A tyrosine lies among the greasy side chains of a helical patch on our target, restriction endonuclease subunit S from Bacillota. Beyond that patch, the site runs on into strands and loops rich in arginine and lysine.

The target sequence, possibly a single domain of the protein: MAKYEDPVETPHGGYIRLGIRSHAKGTFHEYVEPGHELETAKMHRVATNKLIFNITFAWEHAVAIANENDAGKLVSHRFPQFTLLESLRPEFLKYVILDEGFHHNLYLASPGGAGRNRVLKIEEALDYPIYYPSLEEQHKIGGLLNKLNDLITLHQRKLDKLKIIKKSFLEKMFV

The starting minibinder, 79 residues long: RDDDDDDEDEREERRFRRRDDEDEREREFQEFQNEVKAKAFKKLLEAAGKNGGSLDEEEGEKIIEEVLKKAIPKLLAAL

Predicted structure:
Amino acid sequence: MAKYEDPVETPHGGYIRLGIRSHAKGTFHEYVEPGHELETAKMHRVATNKLIFNITFAWEHAVAIANENDAGKLVSHRFPQFTLLESLRPEFLKYVILDEGFHHNLYLASPGGAGRNRVLKIEEALDYPIYYPSLEEQHKIGGLLNKLNDLITLHQRKLDKLKIIKKSFLEKMFV
Amino acid sequence: RDDDDDDEDEREERRFRRRDDEDEREREFQEFQNEVKAKAFKKLLEAAGKNGGSLDEEEGEKIIEEVLKKAIPKLLAAL
Repeated sequence: MAKYEDPVETPHGGYIRLGIRSHAKGTFHEYVEPGHELETAKMHRVATNKLIFNITFAWEHAVAIANENDAGKLVSHRFPQFTLLESLRPEFLKYVILDEGFHHNLYLASPGGAGRNRVLKIEEALDYPIYYPSLEEQHKIGGLLNKLNDLITLHQRKLDKLKIIKKSFLEKMFV
Repeated sequence: RDDDDDDEDEREERRFRRRDDEDEREREFQEFQNEVKAKAFKKLLEAAGKNGGSLDEEEGEKIIEEVLKKAIPKLLAAL
């Protein structure tokens, strides 16, 4: 994988930052108000389908594959991005990064310092061997896992709606 | 001290990360989803490896069905 950079001067009229959730829970966005900018002179634009880390919290599994909604958001130099090999698809890699072996490698590549959080050593993190099948097989596996993800999400949404209905019904019974 | 030179940025990155991780219920659901998907991924890779790097589609669908079947009762038990 090759480091990707798209640097810009840090905006001072407000901008939208990309964050990465711990435990491989994906990305999020937040507006940075004027006057709250990072001190760095440069930030980096996020591009779709890049492997991205928060190096400060990678040991807690803060890693993601940037999606189209992340494109154009800004990150500091602590969020390095990497262009994937042509043989490795983002739709497959996004499930590779969920594996405990991948997480454990990030932990091992993040040595502790006295009184500080662990910071990822990128070279060590990228030495992790990833088995990946042909592009056709990556597509099949990614497709099956996308289907599973959609089904789990659908069931969870149904459960959440039922809990809201149950709560509303109980409240009316006690009025 | 091995890495002091970005203390302000590091403090800001800590604060920024923490803001989105504080909903315990949402965190628990996302962790559950990731566990289910990671388990399925390992099973699919193992099946493909046993079949010479090519996943049999019928076996792949059976793996997804098995994993989902085990996940649904845990979702329902939260009700």

The binder's first helix lies against the strands and loops, while its second and third cover the target's helices. Each mutant is built on the current lead, the best design so far. All structures and binding changes here are computed, not measured.

## Mutant 1: R17H/D20G/F29N

How does affinity change with R17H/D20G/F29N?

Prediction: It rises, and this mutant becomes the current lead.

In helix 1, R17 gives up a salt bridge to target E60. Histidine stays against target F57 and fits along the neighboring loop, hydrogen bonding to target S22 and the I20 backbone. G20 keeps its backbone bond to target R21, while N29 trades packing for a hydrogen bond to target Q156. The histidine's fit may explain the gain, but it is not tested alone.

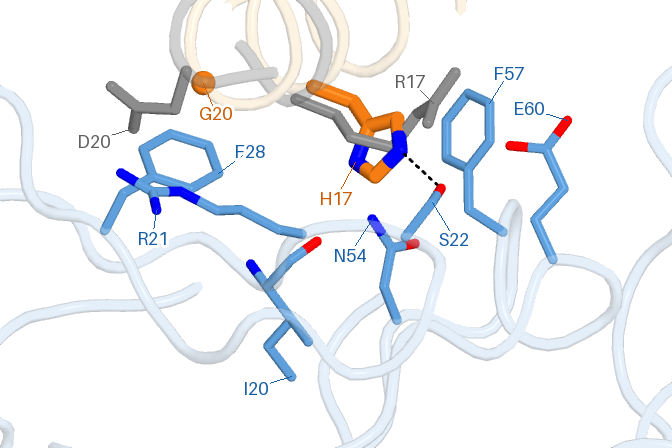
R17H and D20G near target I20, R21, S22 and F57, with old side chains gray, new ones orange and target residues blue. Only one of the repeated predictions is pictured each time, with dashes for its possible hydrogen bonds; some don't hold up in repeat predictions, and the text doesn't count them.

## Mutant 2: E13D/K42R/L45M/I64M

Does E13D/K42R/L45M/I64M compromise binding relative to the current lead?

Prediction: Yes, it does, so the lead stays.

Locally, little looks amiss. D13 adds a salt bridge to target R78, R42 preserves the one to target D99, and both methionines reach more hydrophobic surface. The cost may lie elsewhere: binder F16 slips off target L18 and F28, and binder H17 loses its bond to the target backbone.

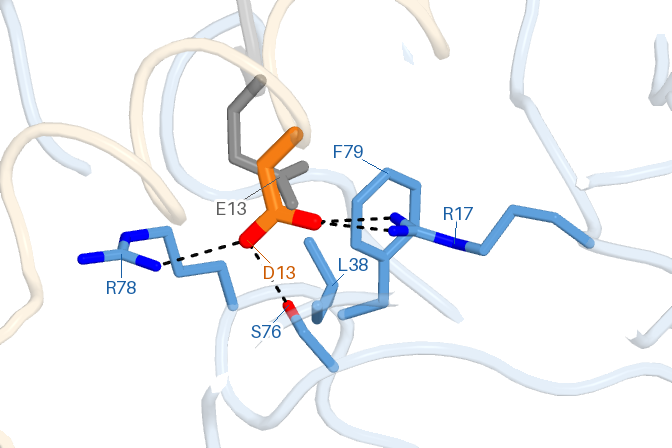
E13D beside target R17, S76 and R78.

## Mutant 3: R25K/Q30G/V36I/E61L

Does R25K/Q30G/V36I/E61L weaken the interaction?

Prediction: Yes, it weakens, and these mutations are dropped.

I36 touches target I152 just as valine does, and L61 picks up target L144. But K25 in the binder finds no lasting partner, G30 nearly lets go of target K25, and binder F16 loses much of its grip on the target's strands. Glycine's flexibility may also destabilize helix 2.

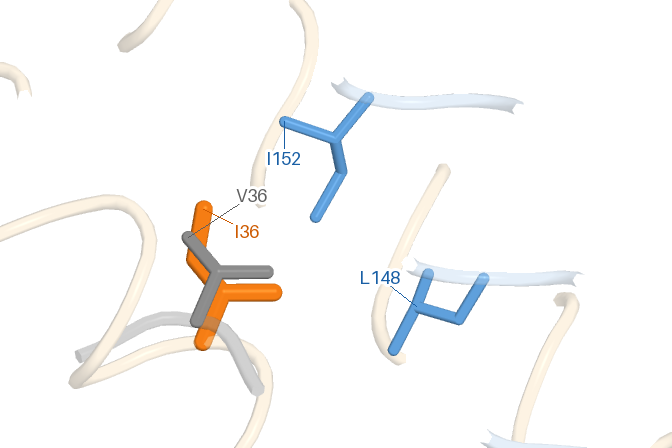
V36I beside target L148 and I152.

## Mutant 4: Q33K/L45M/L79Q

Does Q33K/L45M/L79Q strengthen or weaken binding?

Prediction: It strengthens binding, and all three mutations carry forward.

K33 lays its long side chain across target I152 and now Q156. M45 extends beyond target F92 to Y131 and P133, while Q79 loosens the binder's hold on target L159 and K163. L45M also appears in the unsuccessful mutant 2, so its extra reach does not guarantee a gain.

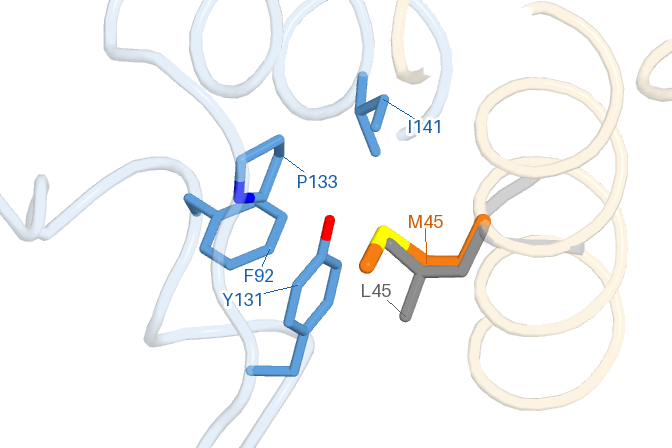
L45M beside target F92, Y131 and P133.

## Mutant 5: R19K

If we make R19K, do we lose affinity?

Prediction: No, affinity stays about level, and the lead keeps R19.

Lysine forms the same salt bridge to target E30 as arginine, suggesting that either positive side chain serves at this spot on helix 1.

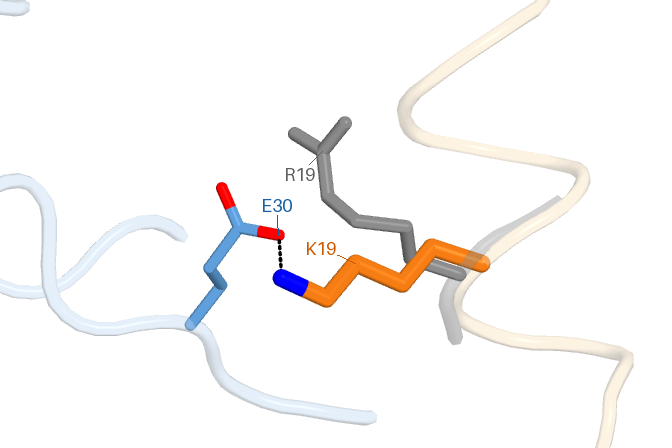
R19K beside target E30.

## Mutant 6: D9E/Q30W/K33I/A40M

What does D9E/Q30W/K33I/A40M do to affinity?

Prediction: It falls sharply, and the mutant is set aside.

E9 gains a salt bridge to target R78, W30 reaches target H23, and M40 settles against target L144, L145 and L148. However, I33 no longer reaches target Q156, and binder N34 and V36 lose target L98 and I152, respectively. Added bulk may disturb the seating of helix 2, though the contacts do not clearly explain so large a drop.

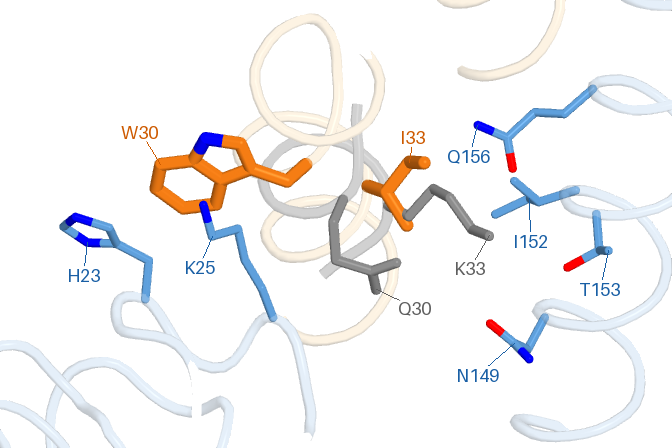
K33I and Q30W near target H23, K25, I152 and Q156.

## Mutant 7: E31D

Does E31D compromise binding?

Prediction: No, it roughly matches the current lead, which keeps E31.

The shorter acid swaps a hydrogen bond to target H23 for a salt bridge to target K25, apparently an even trade along the same loop.

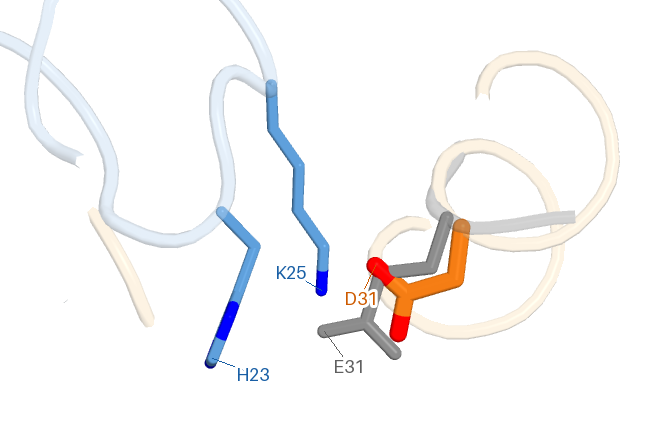
E31D beside target H23 and K25.

## Mutant 8: E10Q/D21E/I64P

Does E10Q/D21E/I64P loosen the binder's hold on the target?

Prediction: Yes, the interaction weakens, and the lead is unchanged.

Q10 loses a hydrogen bond to target N117, and E21 exchanges a salt bridge with target K25 for hydrogen bonding to target S22. P64 retains target L148 but loses L144. Proline may also distort helix 3, which would fit the loss of hydrogen bonds from the preceding binder loop to target E137 and K140.

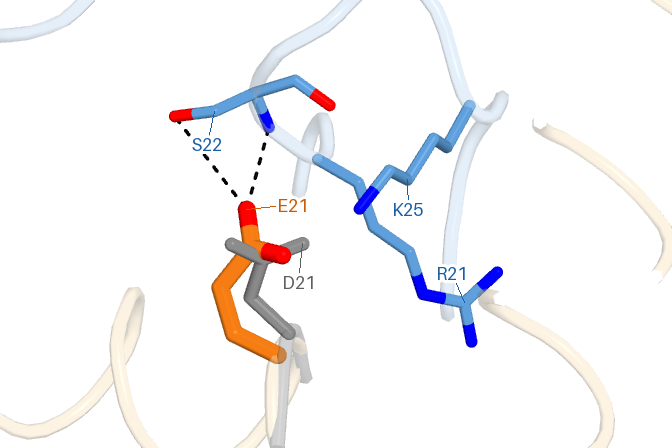
D21E beside target R21, S22 and K25.

## Mutant 9: R27E/L75M/A78L

Is binding stronger or weaker with R27E/L75M/A78L?

Prediction: Neither; it stays about the same, and nothing carries forward.

E27 replaces a like-charge encounter with target K25 by a salt bridge. M75 shifts from target Q156 to I152, H155 and L159, while position 78 still has no stable partner. Lost target contacts at binder F16 and H17 may offset the gains.

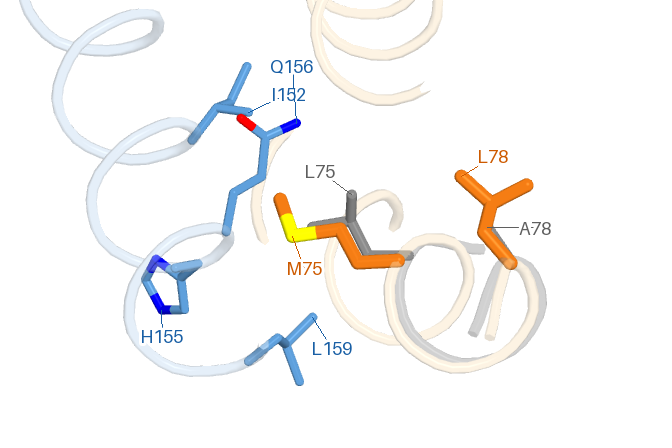
L75M and A78L with target I152, H155, Q156 and L159.

## Mutant 10: N29F

If we make N29F, do we give up affinity?

Prediction: No, we gain it, and F29 joins the current lead.

This restores the starting residue. By now asparagine only grazes target Q156, whereas phenylalanine rests on both I152 and Q156. Nearby, binder F32 also meets target I152, and binder K33 hydrogen bonds to target N149. A broad nonpolar ring seems to suit this helix face, so mutant 1 may have improved despite F29N.

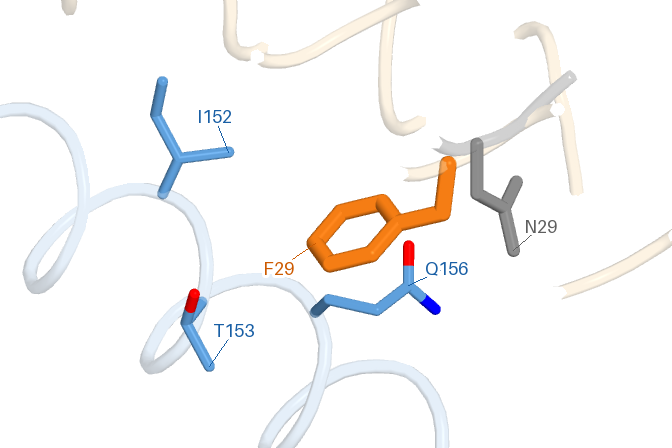
N29F beside target I152, T153 and Q156.

## Mutant 11: I72A

How does affinity respond to I72A?

Prediction: It falls, so I72 stays.

Isoleucine in helix 3 leans on target H155, which alanine cannot reach. Binder F29 and F32 also lose target I152, suggesting that I72 helps support the neighboring helix.

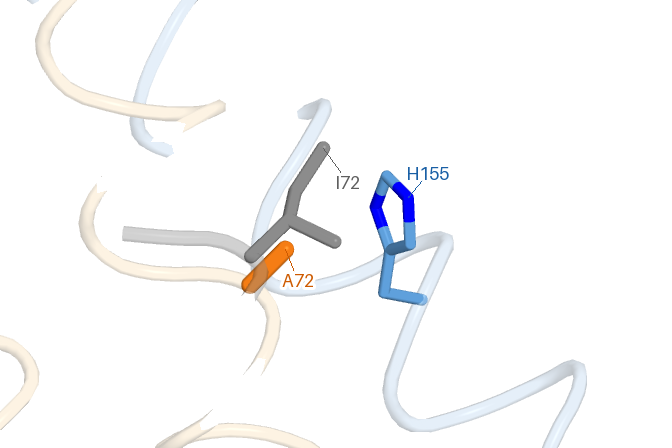
I72A beside target H155.

## Mutant 12: E22L/K37L/L68F/L76E

Does E22L/K37L/L68F/L76E compromise binding?

Prediction: No, it is an improvement and becomes the current lead.

K37 lies against target Y95, the tyrosine of the helical patch, and L98. Leucine keeps those contacts, sacrifices a hydrogen bond to target N149 and adds target L148, plausibly sparing the cost of burying a charge. F68 spreads beyond target L148 and L151 to I152 and H155. L22 finds target R21 and K25, and E76 rests on target L159. Better packing is a likely explanation, with no single mutation isolated.

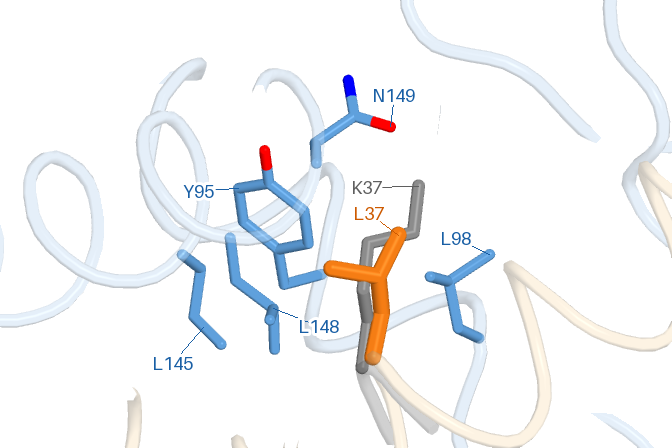
K37L among target Y95, L98, L148 and N149.

## Mutant 13: L22Q/L37N/S54D/E61V

Does L22Q/L37N/S54D/E61V weaken the interaction?

Prediction: Yes, it does, and the lead stands.

Polar side chains undo the new packing. Q22 leaves the target loop, and N37 loses target L98 and L148 despite restoring a hydrogen bond to N149. D54 pairs with target K140 but brings negative charge close to target E137, formerly serine's hydrogen bond partner. Position 61 still only brushes target L144.

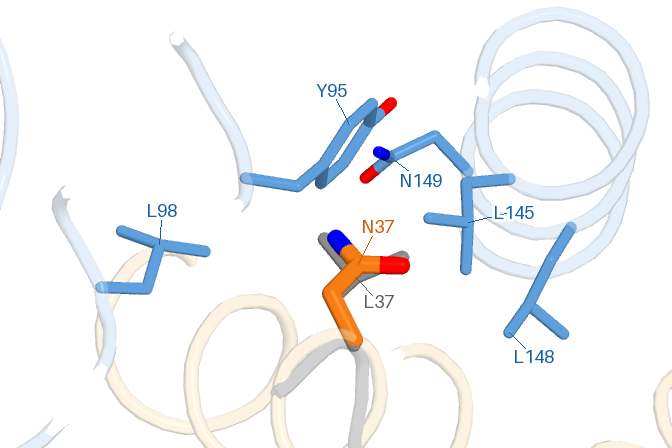
L37N among target Y95, L98, L148 and N149.

## Mutant 14: Q30N/N34P/E57N/E76S

Does Q30N/N34P/E57N/E76S strengthen or weaken binding?

Prediction: It weakens binding greatly, and the mutant is discarded.

N34 ties helix 2 to the backbone of target H23 and A24. Proline cannot donate those hydrogen bonds and tends to bend helices, making it the main suspect. The other mutations look milder: N30 stays on target K25, N57 skims target K140, and S76 retreats from target L159.

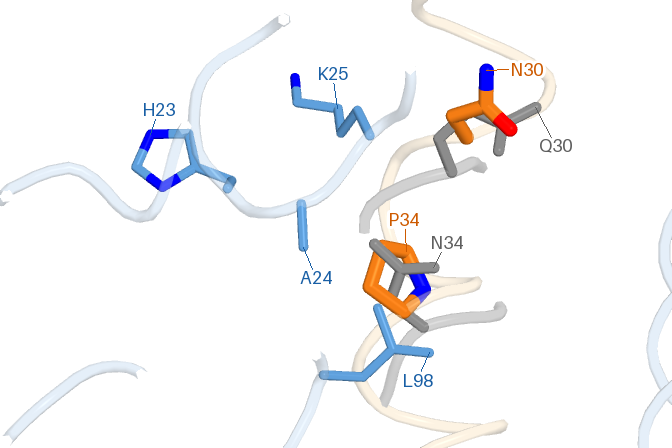
N34P and Q30N near target H23, A24, K25 and L98.

## Mutant 15: S54K

Does making S54K cost us affinity?

Prediction: No, affinity is essentially kept, and the lead retains S54.

Lysine lies against target E137 in place of serine's hydrogen bond, so that bond appears dispensable in this binder loop.

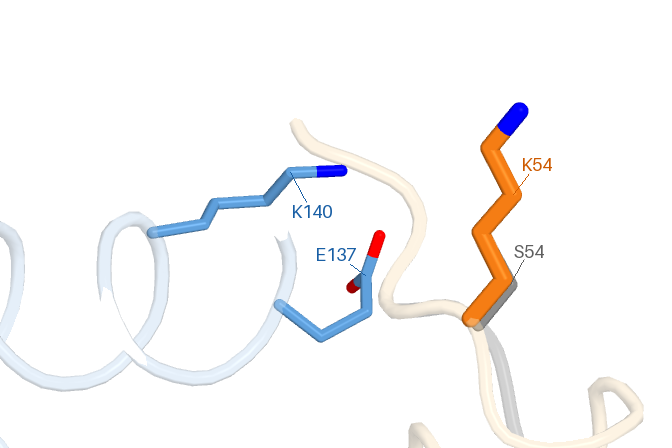
S54K beside target E137 and K140.

## Mutant 16: E13M/S54K/E57M

What happens to affinity with E13M/S54K/E57M?

Prediction: It holds about steady, leaving the lead as it is.

M13 abandons a salt bridge to target R17 for packing against target T56, F57 and F79, while staying on R78. M57 reaches target K140 and L144, and K54 again touches target E137. The added packing may simply balance the lost charge pair.

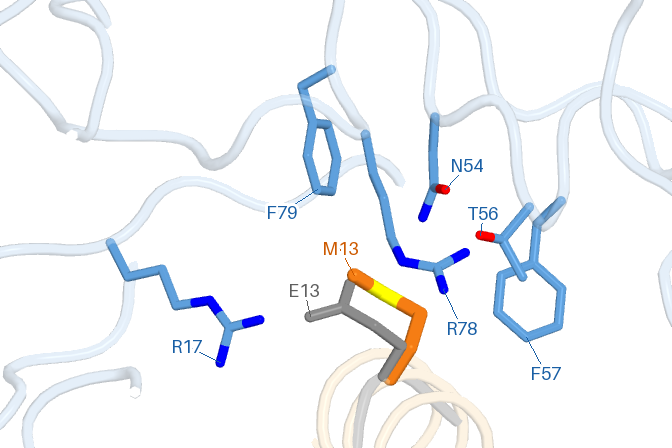
E13M among target R17, T56, F57, R78 and F79.

## What this target wants

The best design is mutant 12, predicted to bind far better than the start. It carries R17H/D20G/E22L/Q33K/K37L/L45M/L68F/L76E/L79Q.

Its sequence: RDDDDDDEDEREERRFHRRGDLDEREREFQEFKNEVLAKAFKKLMEAAGKNGGSLDEEEGEKIIEEVFKKAIPKLEAAQ

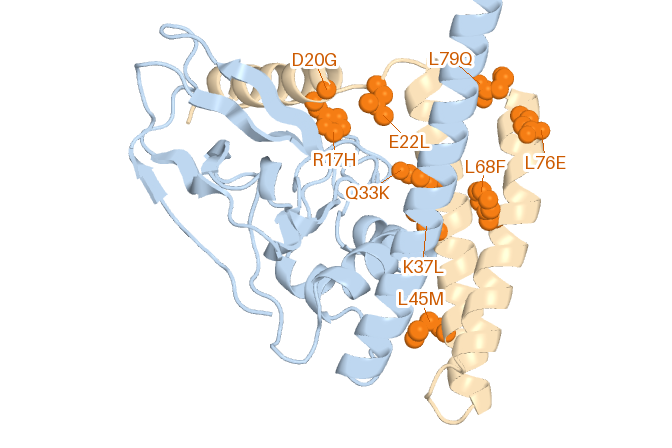
The whole final complex, with the target pale blue, the binder pale orange and side chains that differ from the start as orange spheres.

The predictions favor a continuous nonpolar face against the target's helices. Binder L37, F41, L44 and M45 cover the patch around target F92, Y95 and L145, while binder F29, I64, F68 and I72 follow the target helix from L144 to Q156. Single mutations support the ring at position 29 and the larger hydrophobe at 72. The rest is inferred from contacts and grouped mutations.

At the target's strands and loops, the favored designs keep binder F16 well seated, with hydrogen bonding side chains at H17 and N34. Charged and polar positions around them allow some choice: arginine or lysine at 19, either acid at 31, and serine or lysine at 54.

The predictions disfavor combinations that put proline in the contacting helices, replace the leucines at 22 and 37 with polar residues, or add bulk at 30 and 40 while shortening 33. They also tend to disfavor new contacts that come at the expense of binder F16 or the seating of helix 2.